User: Which surface of the DUF4442 domain-containing protein from Burkholderiaceae does this minibinder cover?

Target: MAIVFLENGPPNRINSLLGSLKRLPYALQLPLFNFIFGRFSRFYRTVGVKAENLGPYRVTLALANHPRVRNHIRGIHAVAIALPAEYAAGLVVAQHLSATSVVVLKRLRLDLLRPVRGAVRATATLTFEQSRSLREQAKGEVEVFVRIEDETGAAPVSGSMLIAWIPRKSA

Starting binder: NDPGETTETVVQVDETPDFIVTITTVTVTDGDGNPTITTTIEVEFKNPEKSEAFRPDIRSKVDGKVPNQ

Structure prediction before any mutation:
């Protein structure tokens, strides 16, 4: 399933977009998400991250193995992998928060277990209990697990993102 | 501990005004001398309000077209 919409989810801008896209022909849903989201997030567009699955409990973002992301495997590959992982975690969390909340990243952790081969796919998952916390508390923290697979289907990297939400400040 | 297996752990910490980076490298060498190396990178953001994760204003950009588009 390319897009899975959260039933009875909070009103917010990401859920509004996903709801609108769900009404389009299936083949257009993800290409339009990537185009629209890429215009609002320069890092998403510049690195070449593309959504492959957008659901309320699972988000998968892919990063193609372009030459510009293959520089110096140790440092640069780790940074390039962190972007789809962070974005996947942010997208899976944002679907459960009201528009009155701001999502902040407190901690990023990557475990690099073995070398990455080829393109990567970062899958962030959220539990039902985490969804309840996001929807029911005005502020809090959630640790989002991200599985990072390469072209072999193995998971040479795993990540976790400590994400907080806080009330949006009134200027 | 397996017979002849050794474990070495190196921790590097780099601190800036905005974040703390901790890199932990664990090398496990088996009894035959074959190493397995794993690396953990951890970034803690000192000022979470300044480290706001991406927050696409998708409705605003779709509805009004941002000048930089």
């Amino acid at each position: 399933m390319a897009i899975v919409f959260l039933e009875n989810g909070p009103p917010n801008r990401i859920n509004s977009l996903l709801g609108s896209l769900k009404r389009l022909p299936y083949a257009l849903q993800l290409p339009l998400f990537n185009f629209i989201f890429g215009r609002f997030s320069r890092f998403y567009r510049t690195v070449g991250v593309k959504a492959e699955n957008l659901g309320p409990y699972r988000v998968t973002l892919a990063l193609a193995n372009h030459p510009r992301v293959r520089n110096h495997i140790r440092g640069i590959h780790a940074v390039a992998i962190a972007l789809p992982a962070e974005y996947a975690a942010g997208l899976v969390v944002a679907q459960h928060l009201s528009a009155t909340s701001v999502v902040v990243l407190k901690r990023l952790r990557l475990d690099l277990l073995r070398p990455v081969r080829g393109a990567v796919r970062a899958t962030a998952t959220l539990t039902f209990e985490q969804s309840r916390s996001l929807r029911e508390q005005a502020k809090g923290e959630v640790e989002v697990f991200v599985r990072i697979e390469d072209e072999t289907g193995a998971a040479p990297v795993s990540g976790s993102m400590l994400i907080a939400w806080i009330p949006r400040k009134s200027a | 501990n397996d017979p002849g297996e050794t474990t070495e752990t190196v921790v590097q910490v780099d601190e800036t005004p905005d974040f703390i980076v901790t890199i932990t490298t664990v090398t496990v060498t088996d009894g035959d001398g074959n190493p397995t190396i794993t690396t953990t990178i951890e970034v803690e953001f000192k000022n979470p309000e300044k480290s706001e994760a991406f927050r696409p204003d998708i409705r605003s950009k779709v509805d009004g077209k941002v000048p930089n588009q």

Reply: It covers an exposed strand edge and the neighboring helices. The binder's third strand pairs with the target's backbone from Lys106 to Leu112, while its helix lies against target Phe37, Phe40 and Tyr87. Every structure and binding effect here is computed, not measured.

User: Take each design against the incumbent, the best so far. Good or bad for predicted binding: binder Thr40 to Phe with Ile41 to Gln?

Reply: Bad, and the binder cannot be placed reliably. Thr40 hydrogen-bonds to target Asp111, which Phe's side chain cannot do, and Gln is a polar replacement for Ile41 against target Leu112. Either could be responsible.

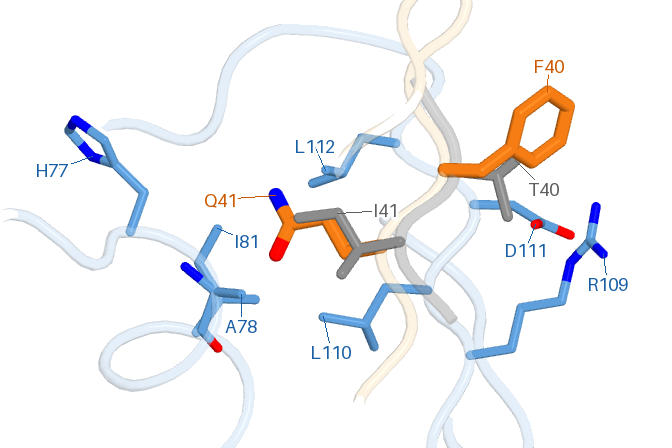
Ile41 to Gln and Thr40 to Phe near target Arg109, Asp111 and Leu112, with old side chains gray, new ones orange and target residues blue. These views use one predicted model apiece and draw its polar contacts as dashes; the text counts only contacts that most of the models share.

User: What happens to modelled binding with Glu42 to Phe and Arg59 to Lys?

Reply: It weakens, leaving the pose uncertain. Phe cannot keep Glu42's salt bridge to target Arg107, though changing Arg59, which rests on target Arg13, may also matter.

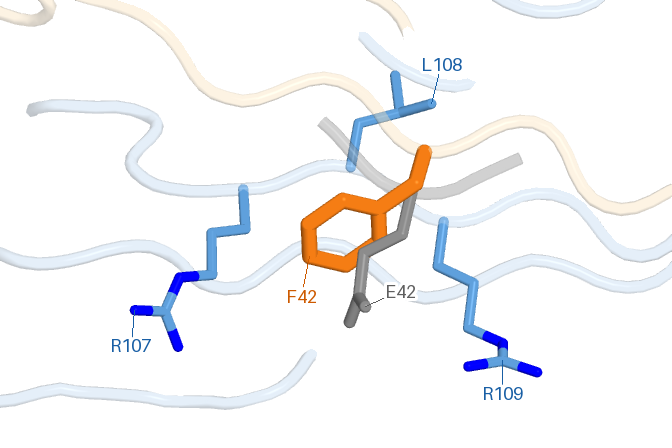
Glu42 to Phe beside target Arg107 and Arg109.

User: How would you classify the predicted effect of Ala53 to Glu on binding?

Reply: Decreased, with no dependable pose. Ala53 nestles against target Val103 and hydrogen-bonds to its backbone, so a larger, charged side chain probably fits poorly.

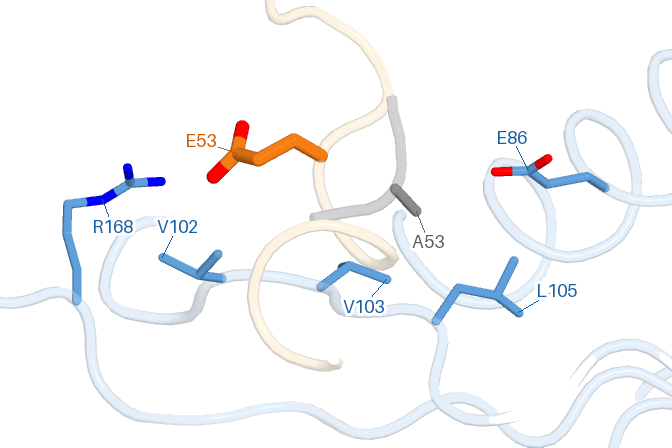
Ala53 to Glu, overlaid on the earlier pose, near target Glu86 and Val103.

User: Does Thr39 to Ser with Asn68 to Tyr gain or lose predicted affinity?

Reply: It gains, becoming the incumbent. Ser39 keeps the backbone bond to target Leu112 and now packs against it. Tyr68 grazes target His77 and Val79, where Asn had no lasting contact. The binder also shifts, letting its Arg59 form a salt bridge with target Glu86. Neither substitution can be credited alone.

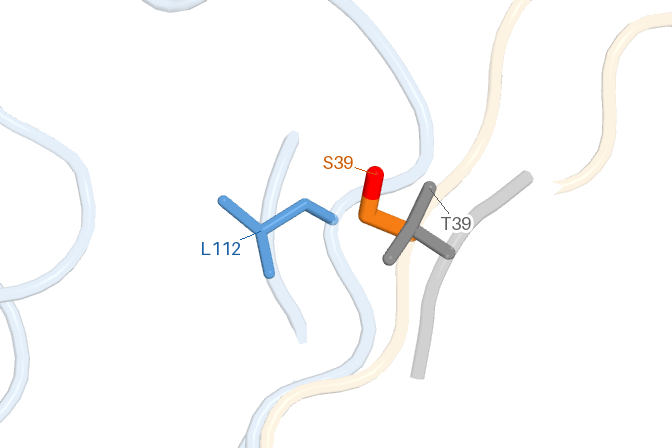
Thr39 to Ser beside target Leu112.

User: Is Phe45 to Ile expected to be good or bad for binding?

Reply: Bad. Ile keeps Phe's contacts with target Leu105 and Lys106, but the binder moves, losing Ser51's backbone bond to target Leu105 and Arg59's salt bridge. The ring may help position the helix.

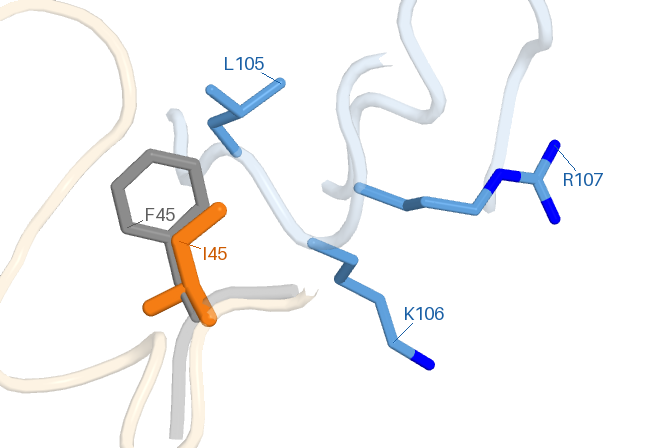
Phe45 to Ile near target Leu105 and Lys106.

User: What happens in the prediction if we go with Glu42 to Gln?

Reply: Binding gets weaker and the placement becomes unreliable. Gln is similar in size but neutral, suggesting that the charge facing target Arg107 helps this incumbent.

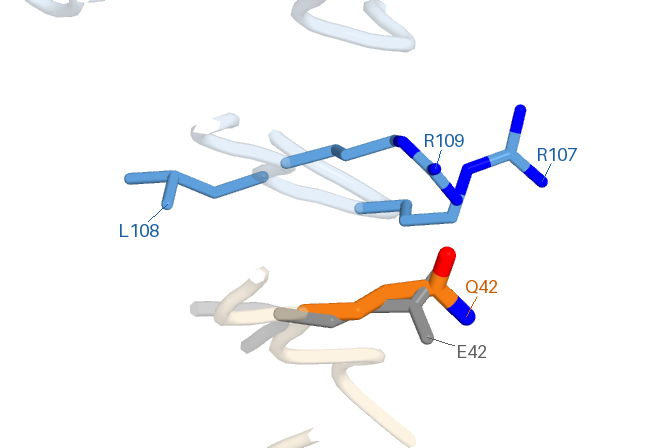
Glu42 to Gln beside target Arg107.

User: Classify predicted binding for Phe45 to Trp with Phe54 to Trp.

Reply: Decreased. Trp45 adds target Arg107, Leu108 and Met161, while Trp54 trades target Phe37, Tyr87 and Leu91 for Glu86, Val103 and Leu105. The binder shifts and its Ser39, Ser51 and Glu52 lose contacts, so the larger rings may displace more than they add.

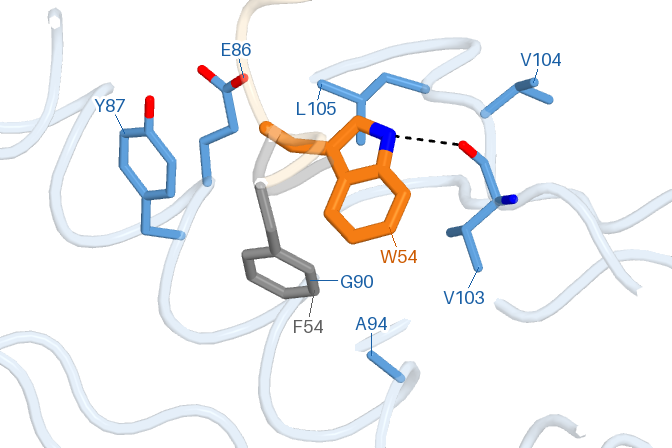
Phe54 to Trp near target Glu86, Gly90 and Leu105, with the old binder overlaid on the new pose.

User: Is affinity expected to rise or fall with Phe45 to His, Glu49 to Asp, Tyr68 to Arg and Gln69 to Leu?

Reply: It falls sharply, and no clear pose emerges. His is more polar than the Phe against target Leu105, and Asp shortens the side chain that pairs with target Lys169. The other two positions had little contact, but the causes cannot be separated.

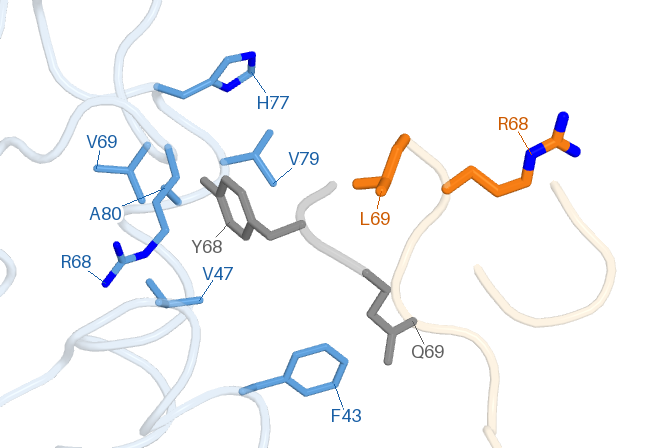
Gln69 to Leu and Tyr68 to Arg, overlaid on the earlier pose, near target His77 and Val79.

User: Good or bad for modelled binding: Ile41 to Phe, Phe45 to Tyr, Ser51 to Ile and Gln69 to Glu?

Reply: Bad, with the binder's position unresolved. Two side chains along the paired strand grow, and Ile lacks the hydroxyl Ser51 can offer the backbone of target Leu105. Any of these might contribute.

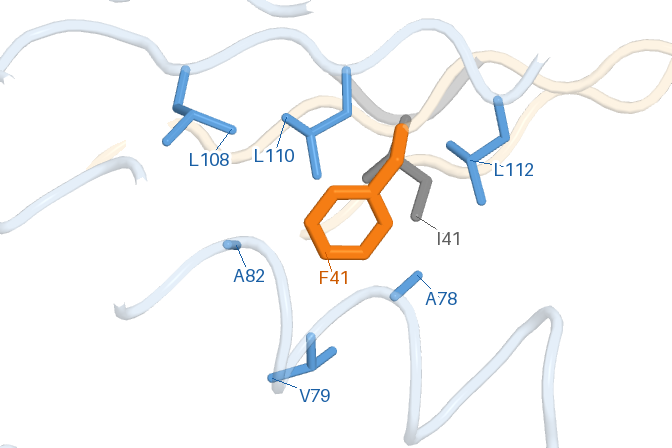
Ile41 to Phe near target Leu110 and Leu112.

User: What do the predictions make of Ala53 to Tyr with Pro56 to Val?

Reply: Binding gets much weaker, without a trustworthy pose. Pro56 only brushes target Phe40, Ser41 and Arg42. Crowding at target Val103 would fit both this result and the earlier Glu53, though Val56 could contribute.

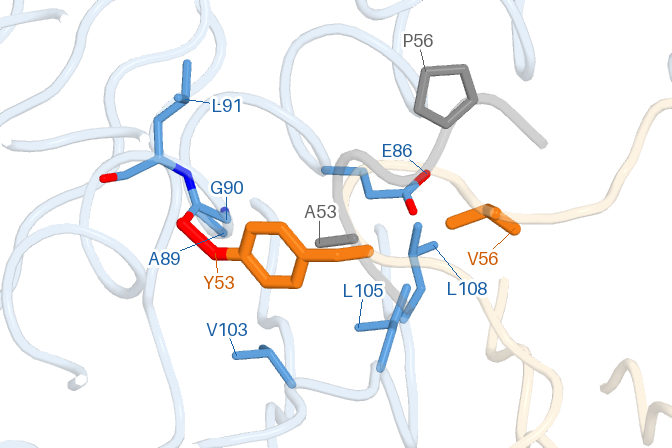
Ala53 to Tyr and Pro56 to Val near target Glu86, Val103 and Leu105.

User: Does Arg59 to Leu increase, decrease or preserve predicted binding?

Reply: It increases it, giving a new incumbent. Position 59 leaves target Phe43 and Glu86 for the hydrophobic Ile76 and Val79. As the binder shifts, its Phe54 reaches target Leu83 and its Val66 reaches target Leu112. This packing apparently outweighs the lost salt bridge and lost backbone bonds from binder Ser51 and Ala53.

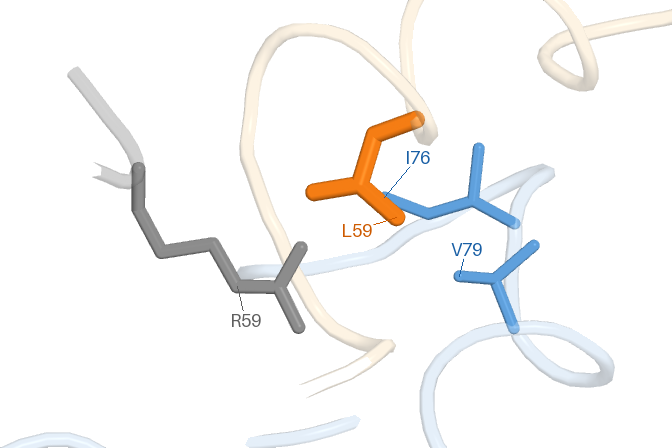
Arg59 to Leu near target Ile76 and Val79, with the old binder overlaid on the new pose.

User: Do Ile41 to Trp, Glu49 to Tyr, Asp63 to Ile and Gln69 to Asp together gain or lose modelled affinity?

Reply: They lose it. Trp41 adds target Arg74 and Ala78, Tyr49 settles on target Val104, and Ile63 moves to another patch. The shifted binder gives up packing on target Val79 and some on Leu112, perhaps more valuable contacts.

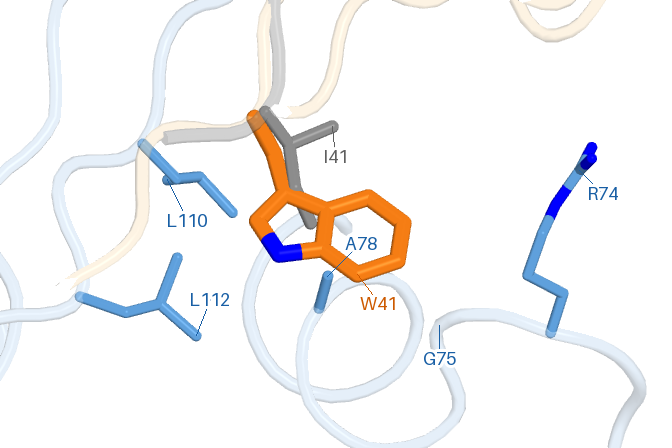
Ile41 to Trp near target Arg74, Ala78 and Leu112.

User: Good or bad for predicted binding: Phe45 to Ser with Pro48 to Asp?

Reply: Bad. Asp48 forms a salt bridge with target Lys106 but loses Pro's packing on target Val104, and small Ser45 no longer reaches target Leu105. The charge pair seemingly cannot replace that hydrophobic contact.

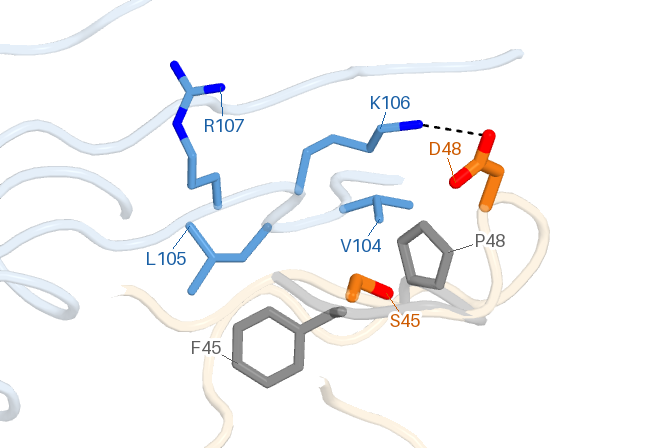
Phe45 to Ser and Pro48 to Asp along target Val104, Leu105 and Lys106.

User: What happens to computed binding with Val21 to Leu, Arg55 to Phe, Leu59 to Arg and Asp63 to Ser?

Reply: It improves greatly, and this becomes the incumbent. Arg55 had no stable contact, whereas Phe55 lies on hydrophobic target Ala82, Leu83 and Leu108. In the shifted pose, Arg59 hydrogen-bonds to the backbone of target Arg68 and Arg70, and Ser63 to target His77. Leu21 stays off the interface. Credit cannot be divided, but the best residue at 59 seems to depend on its surroundings.

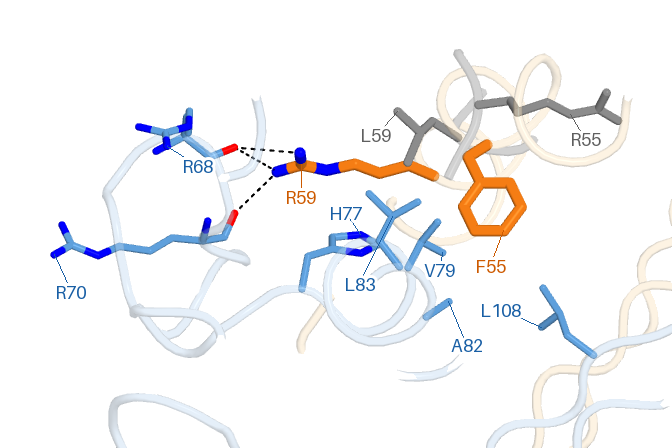
Leu59 to Arg and Arg55 to Phe near target Arg68, Arg70, Leu83 and Leu108.

User: Classify the expected effect on binding of Glu42 to Trp, Glu44 to Ser, Tyr68 to Asp and Gln69 to Pro.

Reply: Greatly decreased. Trp42 packs on target Arg107 and Arg109 without a salt bridge, and Ser44 makes scant contact. Asp68 loses the hydrogen bond to target Asn71, while Pro69 leaves target His77 and Ala78. Loosening this tail may be part of the cost.

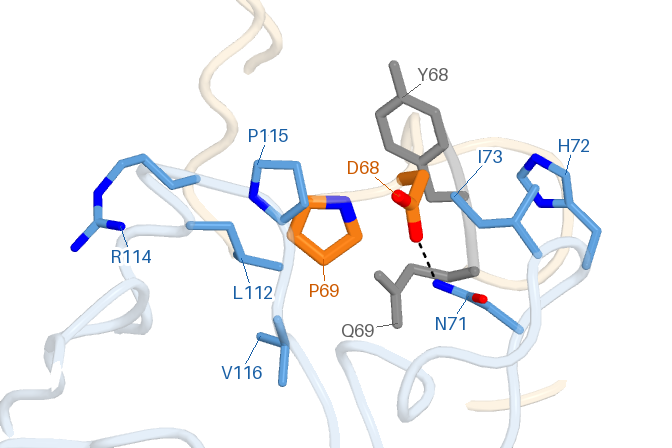
Gln69 to Pro and Tyr68 to Asp near target Asn71 and Ile73, with the old binder overlaid on the new pose.

User: Does Val43 to Leu with Phe55 to Met gain or lose predicted affinity?

Reply: It loses a great deal. Leu43 keeps Val's contacts with target Leu108, but Met55 only skims target Val79 and Ala82, abandoning Leu83 and Leu108. The missing ring is the likelier cause, though it is not tested alone.

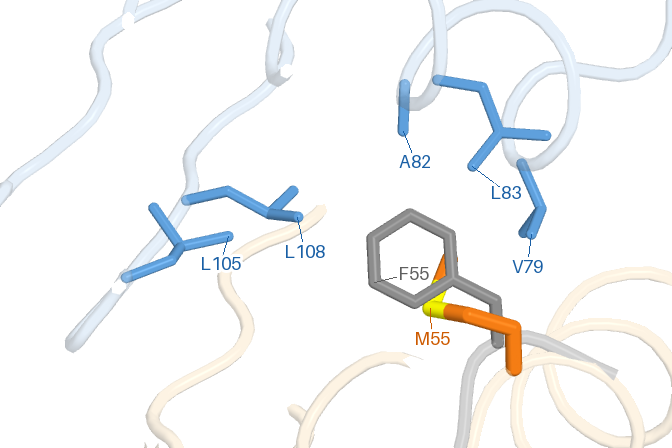
Phe55 to Met near target Ala82, Leu83 and Leu108.

User: Good or bad for modelled binding: Glu44 to Trp with Glu52 to Leu?

Reply: Good, and both carry forward. Glu44 hardly touched the target, while Trp44 packs on target Arg107 and Leu162. Leu52 stays on target Phe43 and replaces a hydrogen bond to target Tyr87 with packing. Binder Glu42 loses its salt bridge, which appears dispensable given this added nonpolar contact.

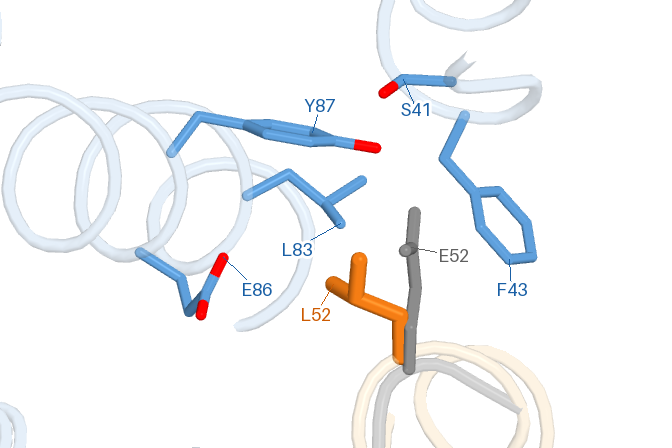
Glu52 to Leu beside target Phe43 and Tyr87.

User: What is predicted for Phe45 to Trp, Pro48 to Met, Val62 to Asn and Gln69 to Trp?

Reply: Binding gets far weaker. Trp45 and Met48 keep the old contacts, but Asn62 loses target His77 and Val79, and Trp69 leaves target His77 and Ala78. The binder shifts, plausibly because its hold on that patch is loosened.

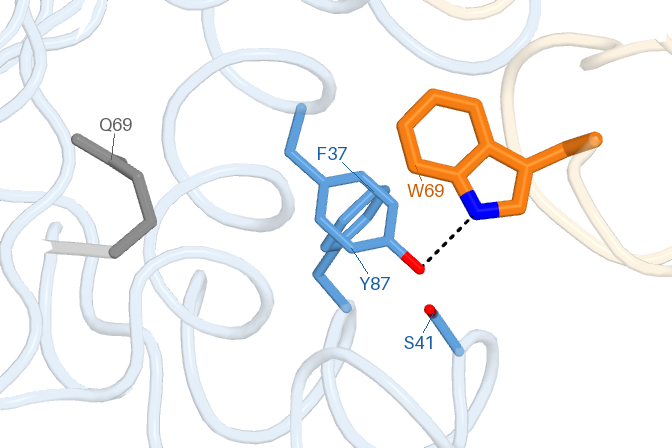
Gln69 to Trp near target Phe37, Ser41 and Tyr87, with the old binder overlaid on the new pose.

User: Classify predicted binding for Ile41 to Tyr with Phe45 to Leu.

Reply: Greatly decreased. Tyr41 leaves target Leu112 for Ala78, Val79, Leu108 and Leu110, hydrogen-bonding to Ala78's backbone. Yet Leu45 misses target Leu108, and binder Phe55 loses it too, while Leu52 comes off target Tyr87. Tyr may crowd its neighbors, Leu may be too small, or both.

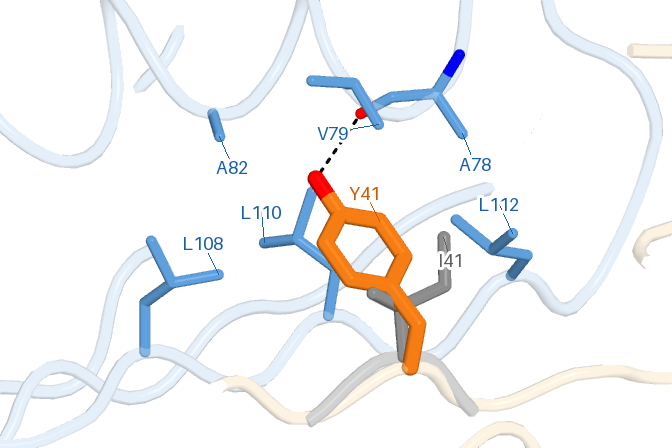
Ile41 to Tyr near target Ala78, Leu108 and Leu112.

User: Which design is best overall, and what does this target want?

Reply: The design that adds Trp44 and Leu52, with a confidently modelled interface and far better predicted binding than the start: NDPGETTETVVQVDETPDFILTITTVTVTDGDGNPTITSTIEVWFKNPEKSLAFFPDIRSKVSGKVPYQ

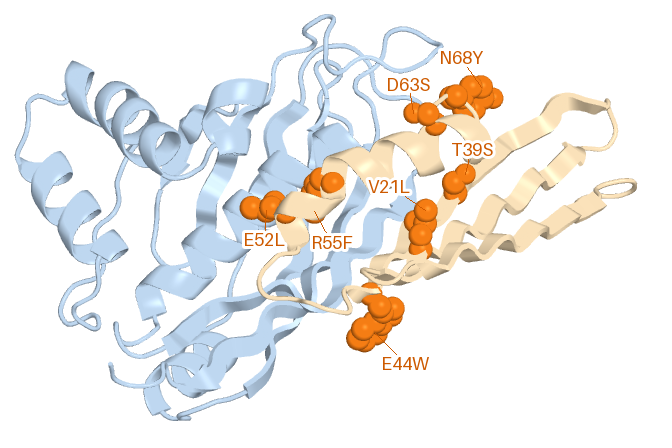
The whole final complex, with the target pale blue, the binder pale orange and side chains differing from the start as orange spheres.

The predictions favor backbone pairing from binder Ser39, Ile41, Val43 and Phe45 to target Leu112, Leu110, Leu108 and Lys106. They favor hydrophobic cover around it: binder Phe45 on target Leu105 and Leu108, Phe55 on target Val79, Ala82, Leu83 and Leu108, Trp44 on target Arg107 and Leu162, and Leu52 on target Phe43 and Tyr87. At the target's loop and His77, they favor hydrogen bonds from binder Arg59, Ser63 and Tyr68, with Val62 and Gln69 packing alongside.

They disfavor replacing binder Phe45 or Phe55, putting aromatics at 41, enlarging Ala53, replacing Glu42 and trading packing for a salt bridge. Most of that evidence comes from combined substitutions, so individual preferences remain inferences.